User: What is the target?

Advisor: It is a Psychrobacter protein containing a MerR-type helix-turn-helix domain, and the sequence may cover just one domain. The site is mostly helical, mixing hydrophobic and charged side chains, with loop residues near both ends of the chain.

User: The target sequence is: MNIKELTETVGLSRDTIRFYEREGLISSPSRKSNGYRDYDNRIVEQLNMIIMAKELGFTLKEIRELTELLYSNNLTQSQMGEKLLEKTSKLKLRF

The starting antibody Fv is: VH: EVQLLESGGGLVQPGGSLRLSCAASGFTFSYFSMSWVRQAPGKGLEWVSTISQPFGLIYDAESVKGRFTISRDNSKNTLYLQMNSLRAEDTAVYYCAKGIVRMSGDRIRRYMDPWGQGTLVTVSS VL: QSALTQPRSVSGSPGQSVTISCTGTRSDVEEDASLSWYQQHPGKAPKVIIYDNSERASGVPDRFSGSKSGNTASLTISGLQAEDEADYYCSAGGLFGSLFGGGTKVTVL

Modelled complex:
């Protein structure tokens, strides 16, 4: 998908998505034959994980550490879900 | 066009079980959190349960915890609600709704758009 | 746990303005909370009309406006029309679930 479709899908601005790419929090997108960025399902999942972790009060440093563990196969998707759920049980309800 | 279609409602005895389905189309289902919200006849809206993506984290209202189980099958674009140990107070129209996330600055906003038309569950002796 | 409090009903004549309040306790509606408003006509599903306190959803007329100050959010319908007669719910949505107000019936006289 292109950047416009991605911003609409994940609810993030173009600048925020590019910031996360520069910070190494998401994979760099592949390029189409016309040179435009092509964002895939993996990048959508990465962005949705970052959004959830921010909501749970993880710092940018903590998010980077978790993503490194997840992408290096030192943490499964199920184990990542459990870590996020543990943080949820410690937070006060906020709206 | 995004469409959500609930089914599986009906009449059931107290203590019985029922499984609701919500068929989704017009969007990539696996990318979005999904929720069930119910409305008793003549009453207001009550959130029931949410399943979040990408990890499938589940959050239940206290009134249904341990009795209702939300689930999804991304290969079928379908959301489910398994309702067990049903009570008269569970009588309601049950809506499914697509979760929307927006981030403005560092603040994250969640709301539901669109909603399905609902399916009626009646729990009566 | 505290609920979002709305008036049970408000009414106005065509062309007038009505305002619906939505007040929470500290834990439910704080200064940084994001409120949404849902419109529900009889026998229909709810439809989001305002999100993030003041942002209109696509296709919603500009006579619908939302604001928030402290722990109170407001929905104002200006230029009231017959089709605005519906129930209106405020909501606070988060990762941990959603909280709804009790709903307000708007009657057009």
């Amino acid at each position: 998908m292109n950047i416009k479709e991605l911003t609409e899908t994940v609810g993030l601005s173009r600048d925020t998505i590019r910031f996360y790419e520069r910070e190494g929090l998401i994979s760099s997108p592949s390029r189409k034959s016309n040179g435009y960025r092509d964002y895939d399902n993996r990048i959508v999942e990465q962005l949705n994980m970052i959004i959830m972790a921010k909501e749970l009060g993880f710092t940018l440093k903590e998010i980077r550490e978790l993503t490194e563990l997840l992408y290096s196969n030192n943490l499964t998707q199920s184990q990542m879900g459990e870590k996020l759920l543990e943080k949820t049980s410690k937070l006060k309800l906020r709206f | 066009e995004v469409q959500l279609l609930e089914s599986g409602g009906g009449l059931v005895q107290p203590g019985g079980s029922l499984r609701l389905s919500c068929a989704a189309s017009g969007f990539t289902f696996s990318y979005f959190s999904m929720s069930w919200v119910r409305q008793a006849p003549g009453k207001g809206l009550e959130w029931v349960s949410t399943i979040s993506q990408p990890f499938g984290l589940i959050y239940d209202a206290e009134s249904v915890k341990g009795r209702f189980t939300i689930s999804r099958d991304n290969s079928k674009n379908t959301l489910y609600l398994q309702m067990n140990s049903l009570r008269a107070e569970d009588t309601a129209v049950y809506y499914c709704a697509k979760g929307i996330v927006r981030m403005s600055g560092d603040r994250i906003r969640r709301y539901m758009d669109p909603w399905g038309q609902g399916t009626l569950v009646t729990v009566s002796s | 746990q505290s609920a979002l409090t709305q008036p049970r009903s408000v009414s106005g004549s065509p062309g007038q303005s009505v305002t619906i309040s939505c007040t929470g306790t500290r834990s439910d509606v704080e200064e940084d909370a994001s409120l949404s408003w849902y419109q529900q006509h009889p026998g229909k599903a709810p439809k989001v009309i305002i999100y993030d306190n003041s942002e209109r959803a696509s296709g919603v007329p500009d006579r619908f406006s939302g604001s928030k100050s402290g722990n109170t959010a407001s929905l104002t319908i200006s230029g009231l029309q017959a089709e605005d007669e519906a129930d209106y719910y405020c909501s606070a949505g988060g990762l941990f679930g959603s909280l709804f107000g009790g709903g307000t019936k708007v009657t057009v006289l």

How should I read the results?

Advisor: Every structure and binding change here is computed, with no measurement to confirm it. HC and LC mark the antibody's heavy and light chains, each numbered sequentially. Each design is compared with the parent sequence, the best so far.

User: Take proline in place of HC Tyr31 and asparagine in place of LC Ser27. The tyrosine packs against target Met1, Thr9, Asn41 and Val44, and hydrogen-bonds to Asn41 and, through backbone, Asn48. The serine grazes target Arg94. Does this cost us binding?

Advisor: Yes, predicted binding falls sharply, and no reliable pose emerges. Proline lacks tyrosine's broad ring and constrains the backbone, which may explain it, though either swap could contribute.

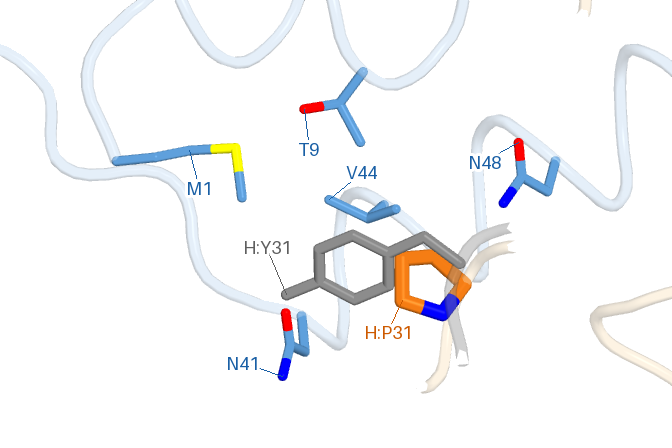
Proline in place of HC Tyr31, with the old side chain gray, the new one orange, and target residues including Thr9 and Asn41 blue. Dashes in these pictures mark polar contacts in a single prediction; only those that persist from model to model count as bonds in the text.

User: Next come methionine in place of HC Tyr31, tyrosine in place of LC Asp28, which brushes target Phe95, and arginine in place of LC Gly93, which has no steady contact. Up, down or flat?

Advisor: Far down in the prediction, with no dependable placement. Methionine may not replace the ring, or the bulkier LC residues may crowd their loops.

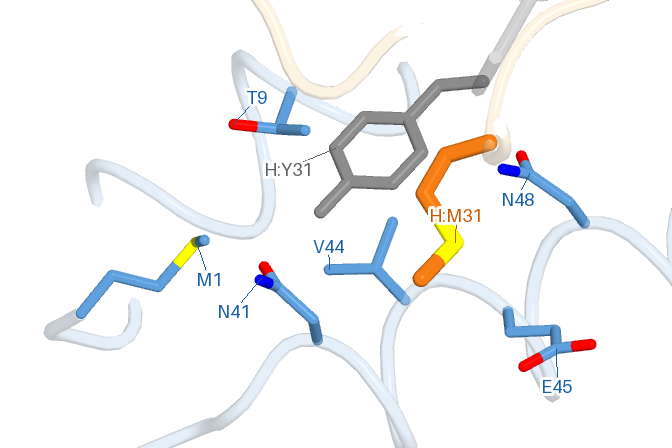
Methionine in place of HC Tyr31, beside target Thr9, Asn41 and Val44.

User: Consider arginine in place of HC Ile108, which lies against target Ile51, Lys54 and Glu55, and valine in place of LC Phe96, which covers target Leu56, Thr88 and Leu93. Does this design bind less well?

Advisor: Yes, it is expected to bind far less well, and its pose is uncertain. Plausibly, arginine's charge sits poorly beside target Ile51 and Lys54, while valine cannot span phenylalanine's patch.

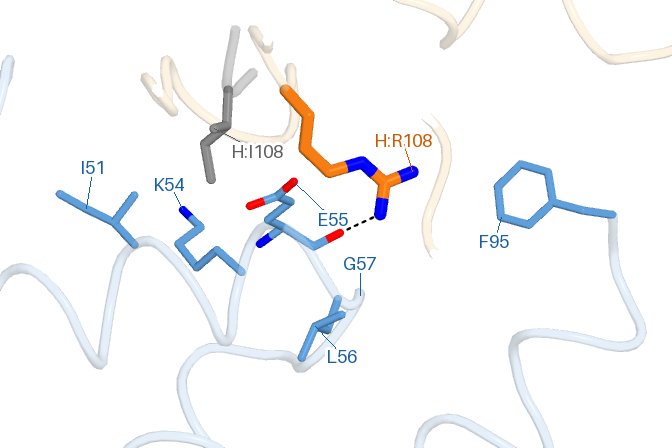
Arginine in place of HC Ile108, near target Ile51, Lys54 and Glu55.

User: Try isoleucine in place of HC Tyr31, histidine in place of HC Pro54 and phenylalanine in place of LC Gly97. The proline rests on target Glu45, Asn48 and Met49; the glycine skims target Phe95. Is there a cost?

Advisor: Yes, a large predicted one, and the model cannot place the antibody confidently. Losing tyrosine's ring or proline's compact fit could be responsible, as could the added LC bulk.

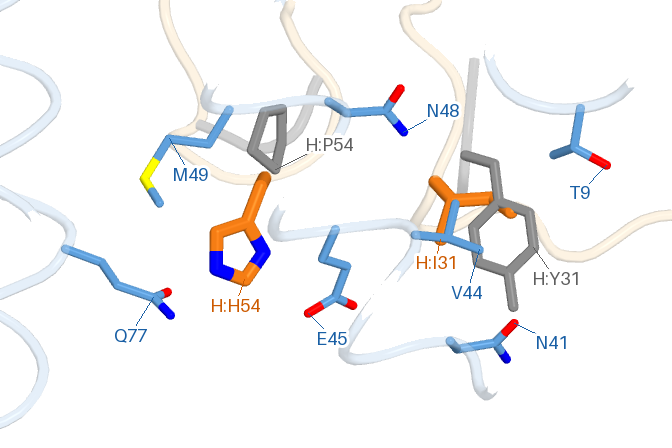
Isoleucine in place of HC Tyr31 and histidine in place of HC Pro54, near target Asn41, Asn48 and Met49.

User: Now take leucine in place of HC Met103 and arginine in place of LC Ser34. The methionine packs against target Leu12, Thr16 and Lys54, with a backbone hydrogen bond to Gly11; the serine makes no lasting contact. Which way does binding go?

Advisor: Down, by the prediction. Leucine keeps those contacts except Thr16, the arginine finds no partner, and LC Asp28 and Glu30 gain backbone bonds to target Phe95. Methionine's longer reach may matter, though the swaps are not separated.

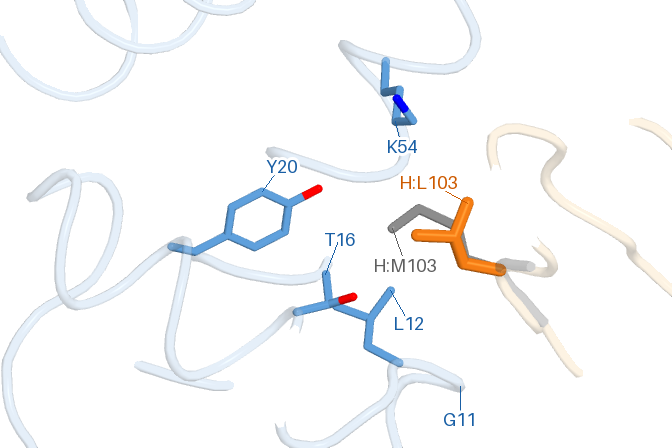
Leucine in place of HC Met103, among target Gly11, Leu12, Thr16 and Lys54.

User: What about isoleucine in place of HC Phe32, which touches target Thr9, and leucine in place of HC Val101, which touches target Ile51? Is binding weaker?

Advisor: Yes, much weaker as modelled, with no trustworthy pose. Both swaps stay hydrophobic, so shape may matter at one or both positions.

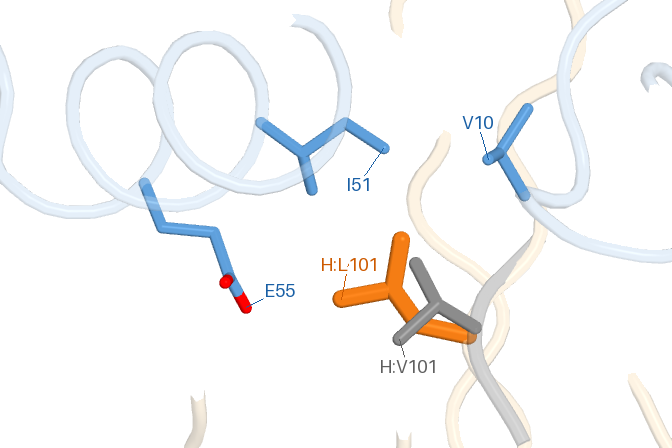
Leucine in place of HC Val101, overlaid on the parent's pose near target Val10 and Ile51.

User: Suppose we put glutamine in place of HC Pro54, against target Glu45, Asn48 and Met49, and valine in place of LC Glu30, which forms a salt bridge with target Arg94. Do we lose anything?

Advisor: Yes, much of the predicted binding, and the pose is unresolved. Valine cannot form that bridge, and glutamine may loosen a loop that proline stiffens.

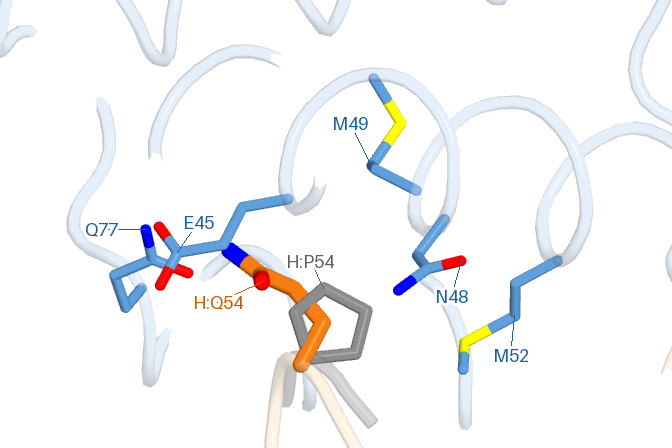
Glutamine in place of HC Pro54, overlaid on the parent's pose near target Glu45, Asn48 and Met49.

User: Next are glutamine in place of HC Leu57, which meets target Met52, Gly81 and Leu84, and tyrosine in place of LC Ala92, which grazes target Phe95. Up, down or flat?

Advisor: Computed binding is steeply down, without a credible pose. A polar amide probably suits that greasy patch poorly, and tyrosine may not fit where alanine does.

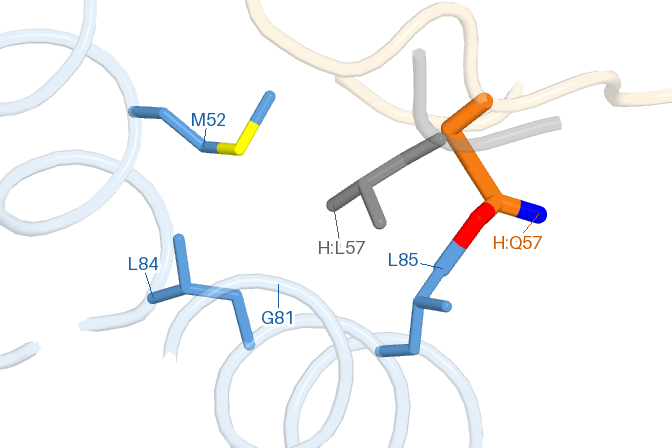
Glutamine in place of HC Leu57, facing target Met52, Gly81 and Leu84.

User: With asparagine in place of HC Tyr31 and histidine in place of HC Phe32, both neighbours of target Thr9, does it bind less well?

Advisor: Yes, far less well in the model, and no convincing complex forms. Smaller, more polar side chains likely sacrifice the packing these rings provide.

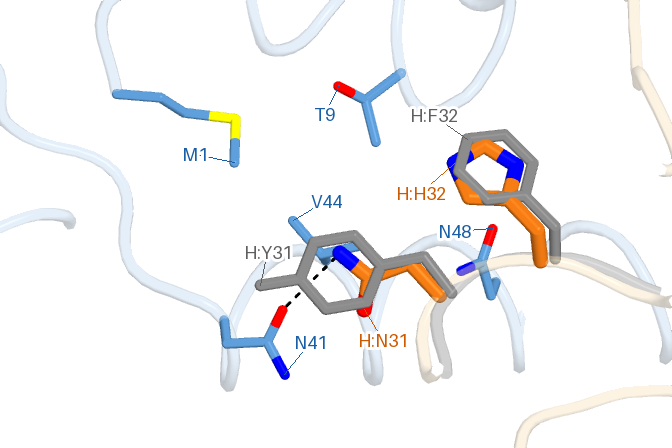
Asparagine in place of HC Tyr31 and histidine in place of HC Phe32, near target Thr9 and Asn41.

User: Take isoleucine in place of HC Leu57, on the target's Met52 and Leu84 patch, with asparagine in place of LC Gly94 and alanine in place of LC Ser98, both without steady contacts. Does that cost binding?

Advisor: No, it gains predicted binding and becomes the parent sequence. Isoleucine packs only against target Leu84, but the asparagine now lies against target Phe95, the alanine brushes it, and LC Leu95 adds a backbone hydrogen bond to target Glu55. The LC contacts may drive the gain, though no swap is isolated.

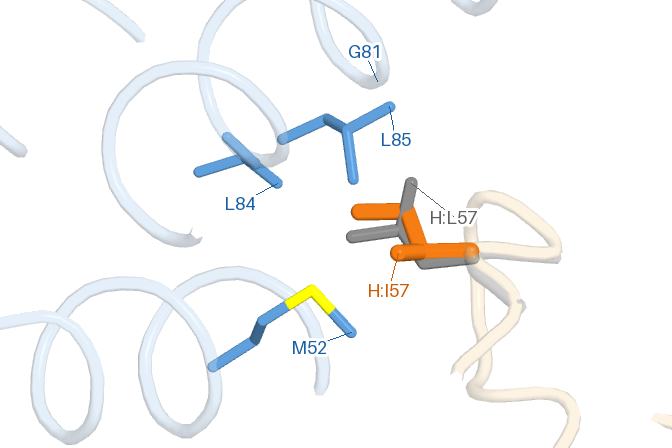
Isoleucine in place of HC Leu57, near target Met52, Gly81 and Leu84.

User: Now try arginine in place of HC Tyr31, leucine in place of HC Ile108 and proline in place of LC Leu95. The isoleucine contacts target Ile51 and Glu55; the LC leucine contacts target Met52, Glu55 and Leu56. Which direction?

Advisor: Far down, the prediction says, with no settled pose. Tyrosine's ring is gone, and proline may disrupt the backbone bond to target Glu55, but the blame cannot be divided.

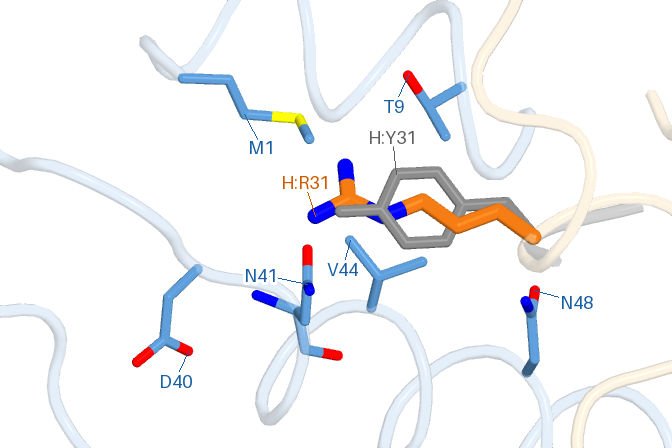
Arginine in place of HC Tyr31, overlaid on the parent's pose near target Thr9, Asp40 and Asn41.

User: Consider alanine in place of HC Phe55, which spans target Met49, Gln77, Met80, Gly81 and Leu84, and glycine in place of LC Asp32, which has no stable contact. Is binding weaker?

Advisor: Yes, predicted binding is much weaker. Alanine only grazes target Gly81, the glycine makes no steady contact, and HC Met103 loses target Thr16. Emptying the hydrophobic pocket is the likeliest cause.

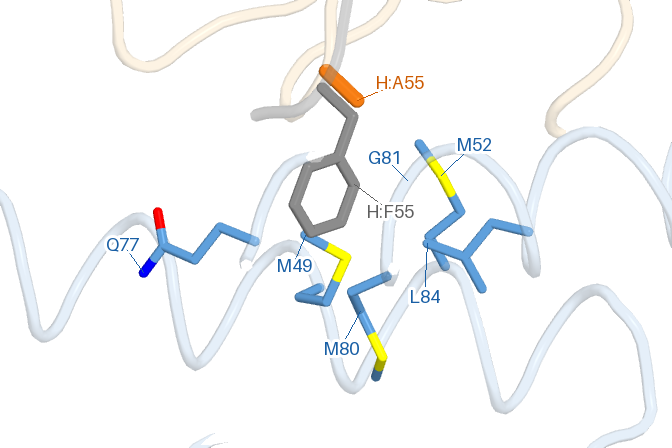
Alanine in place of HC Phe55, among target Met49, Met80, Gly81 and Leu84.

User: What about valine in place of HC Gln53, which skims target Asn48 and Met52, and isoleucine in place of LC Leu95, on target Met52, Glu55 and Leu56? Any cost?

Advisor: No, modelled binding improves, making this the parent sequence. Valine packs against target Asn48. The new isoleucine gives up Leu56 but keeps Met52, Glu55 and the backbone bond, while HC Ile57 now reaches target Met52. Together, the branched side chains may fit this helix more snugly.

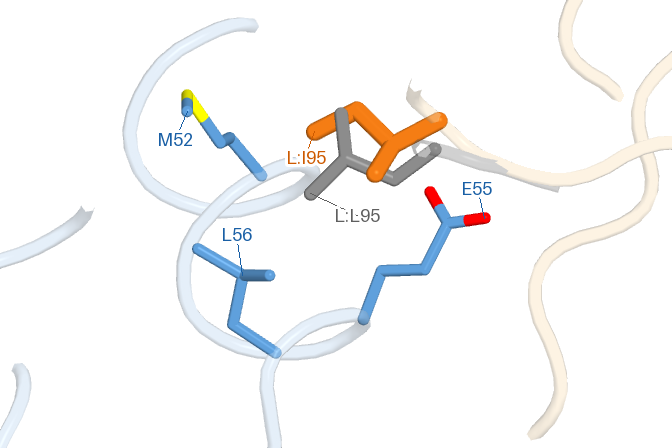
Isoleucine in place of LC Leu95, beside target Met52, Glu55 and Leu56.

User: Next come alanine in place of LC Gly93, which brushes target Phe95, and glycine in place of LC Asn94, which packs against it and hydrogen-bonds to target Arg94's backbone. Up, down or flat?

Advisor: About flat, as computed, so the parent stays. Both new residues graze target Phe95, and the glycine also grazes Glu55. LC Ala92 loses its Phe95 packing and LC Ile95 its Glu55 bond. These losses don't explain the level result, but suggest the asparagine is dispensable here.

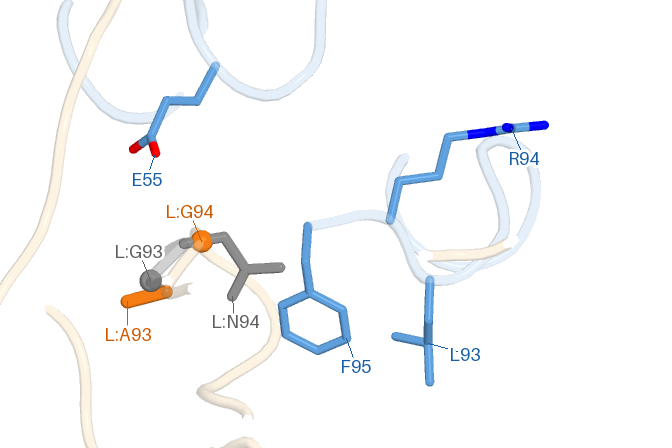
Glycine in place of LC Asn94 and alanine in place of LC Gly93, near target Arg94 and Phe95.

User: Take threonine in place of HC Ser52, which lightly touches target Met52, and threonine in place of LC Ser27, which has a backbone hydrogen bond to target Arg94. Does it bind less well?

Advisor: No, it is expected to bind about as well, and the parent is kept. The HC threonine still skims target Met52, while the LC one loses its bond. Both positions seem peripheral.

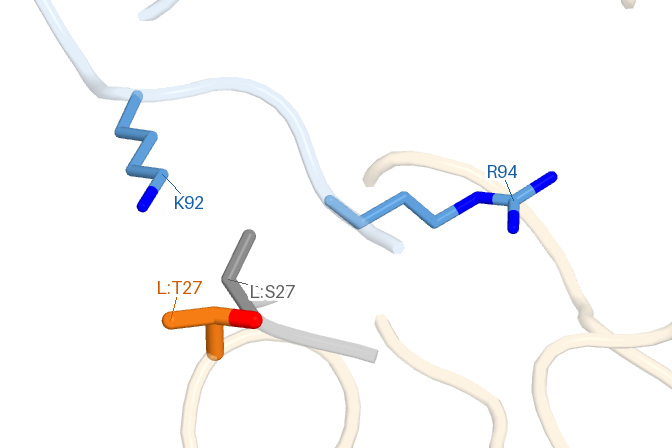
Threonine in place of LC Ser27, near target Lys92 and Arg94.

User: Try tryptophan in place of HC Tyr31, against target Met1, Thr9, Asn41 and Val44, and glutamate in place of HC Ser52, at the edge of target Met52. Does this cost anything?

Advisor: No, predicted binding holds, and the parent stays. Tryptophan keeps that packing and the backbone bond to target Asn48, adding a hydrogen bond to Asn41 that the parent lacks. Glutamate merely brushes target Met52. A large aromatic ring appears to be what this position needs.

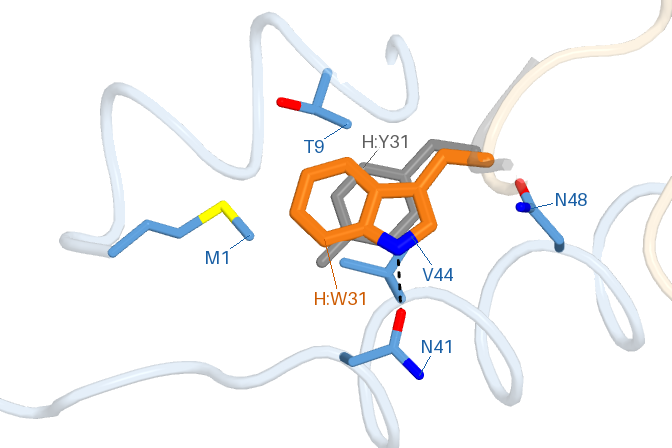
Tryptophan in place of HC Tyr31, among target Met1, Thr9, Asn41 and Val44.

User: Which design is best overall?

Advisor: The one carrying HC Val53 and Ile57 with LC Asn94, Ile95 and Ala98. It is predicted to bind far better than the start, with a confidently modelled interface.

Its sequence is: VH: EVQLLESGGGLVQPGGSLRLSCAASGFTFSYFSMSWVRQAPGKGLEWVSTISVPFGIIYDAESVKGRFTISRDNSKNTLYLQMNSLRAEDTAVYYCAKGIVRMSGDRIRRYMDPWGQGTLVTVSS VL: QSALTQPRSVSGSPGQSVTISCTGTRSDVEEDASLSWYQQHPGKAPKVIIYDNSERASGVPDRFSGSKSGNTASLTISGLQAEDEADYYCSAGNIFGALFGGGTKVTVL

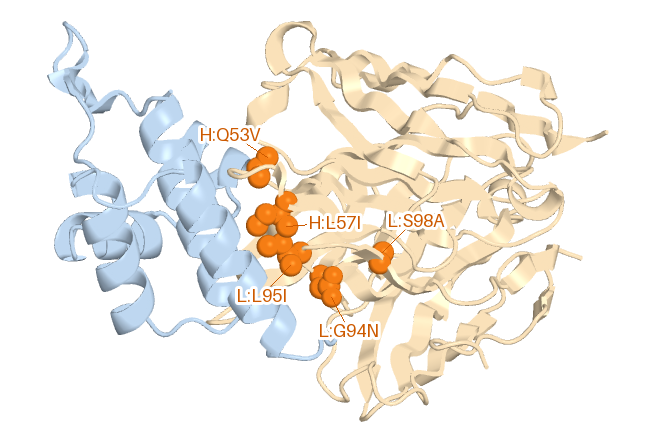
The final complex, with the target pale blue, the antibody pale orange and side chains that differ from the start as orange spheres.

User: So what does this target want from a binder?

Advisor: The predictions favor a large aromatic at HC 31, over target Thr9, Asn41 and Val44, and phenylalanine at HC 55, between target Met49, Met80 and Leu84. They favor compact nonpolar residues at HC 53, 54 and 57 and LC 95, along the helix from target Asn48 to Glu55. The best design also keeps HC Met103 reaching target Thr16, HC Ile108 on target Ile51, LC Phe96 on target Leu56, and salt bridges from HC Asp106 and Arg110 to target Lys54 and Glu55.

Since swaps always come in groups, individual roles are inferred. Still, the predictions argue against removing the aromatic rings, putting polar side chains on the hydrophobic patches, or adding bulk at the small LC positions around target Phe95.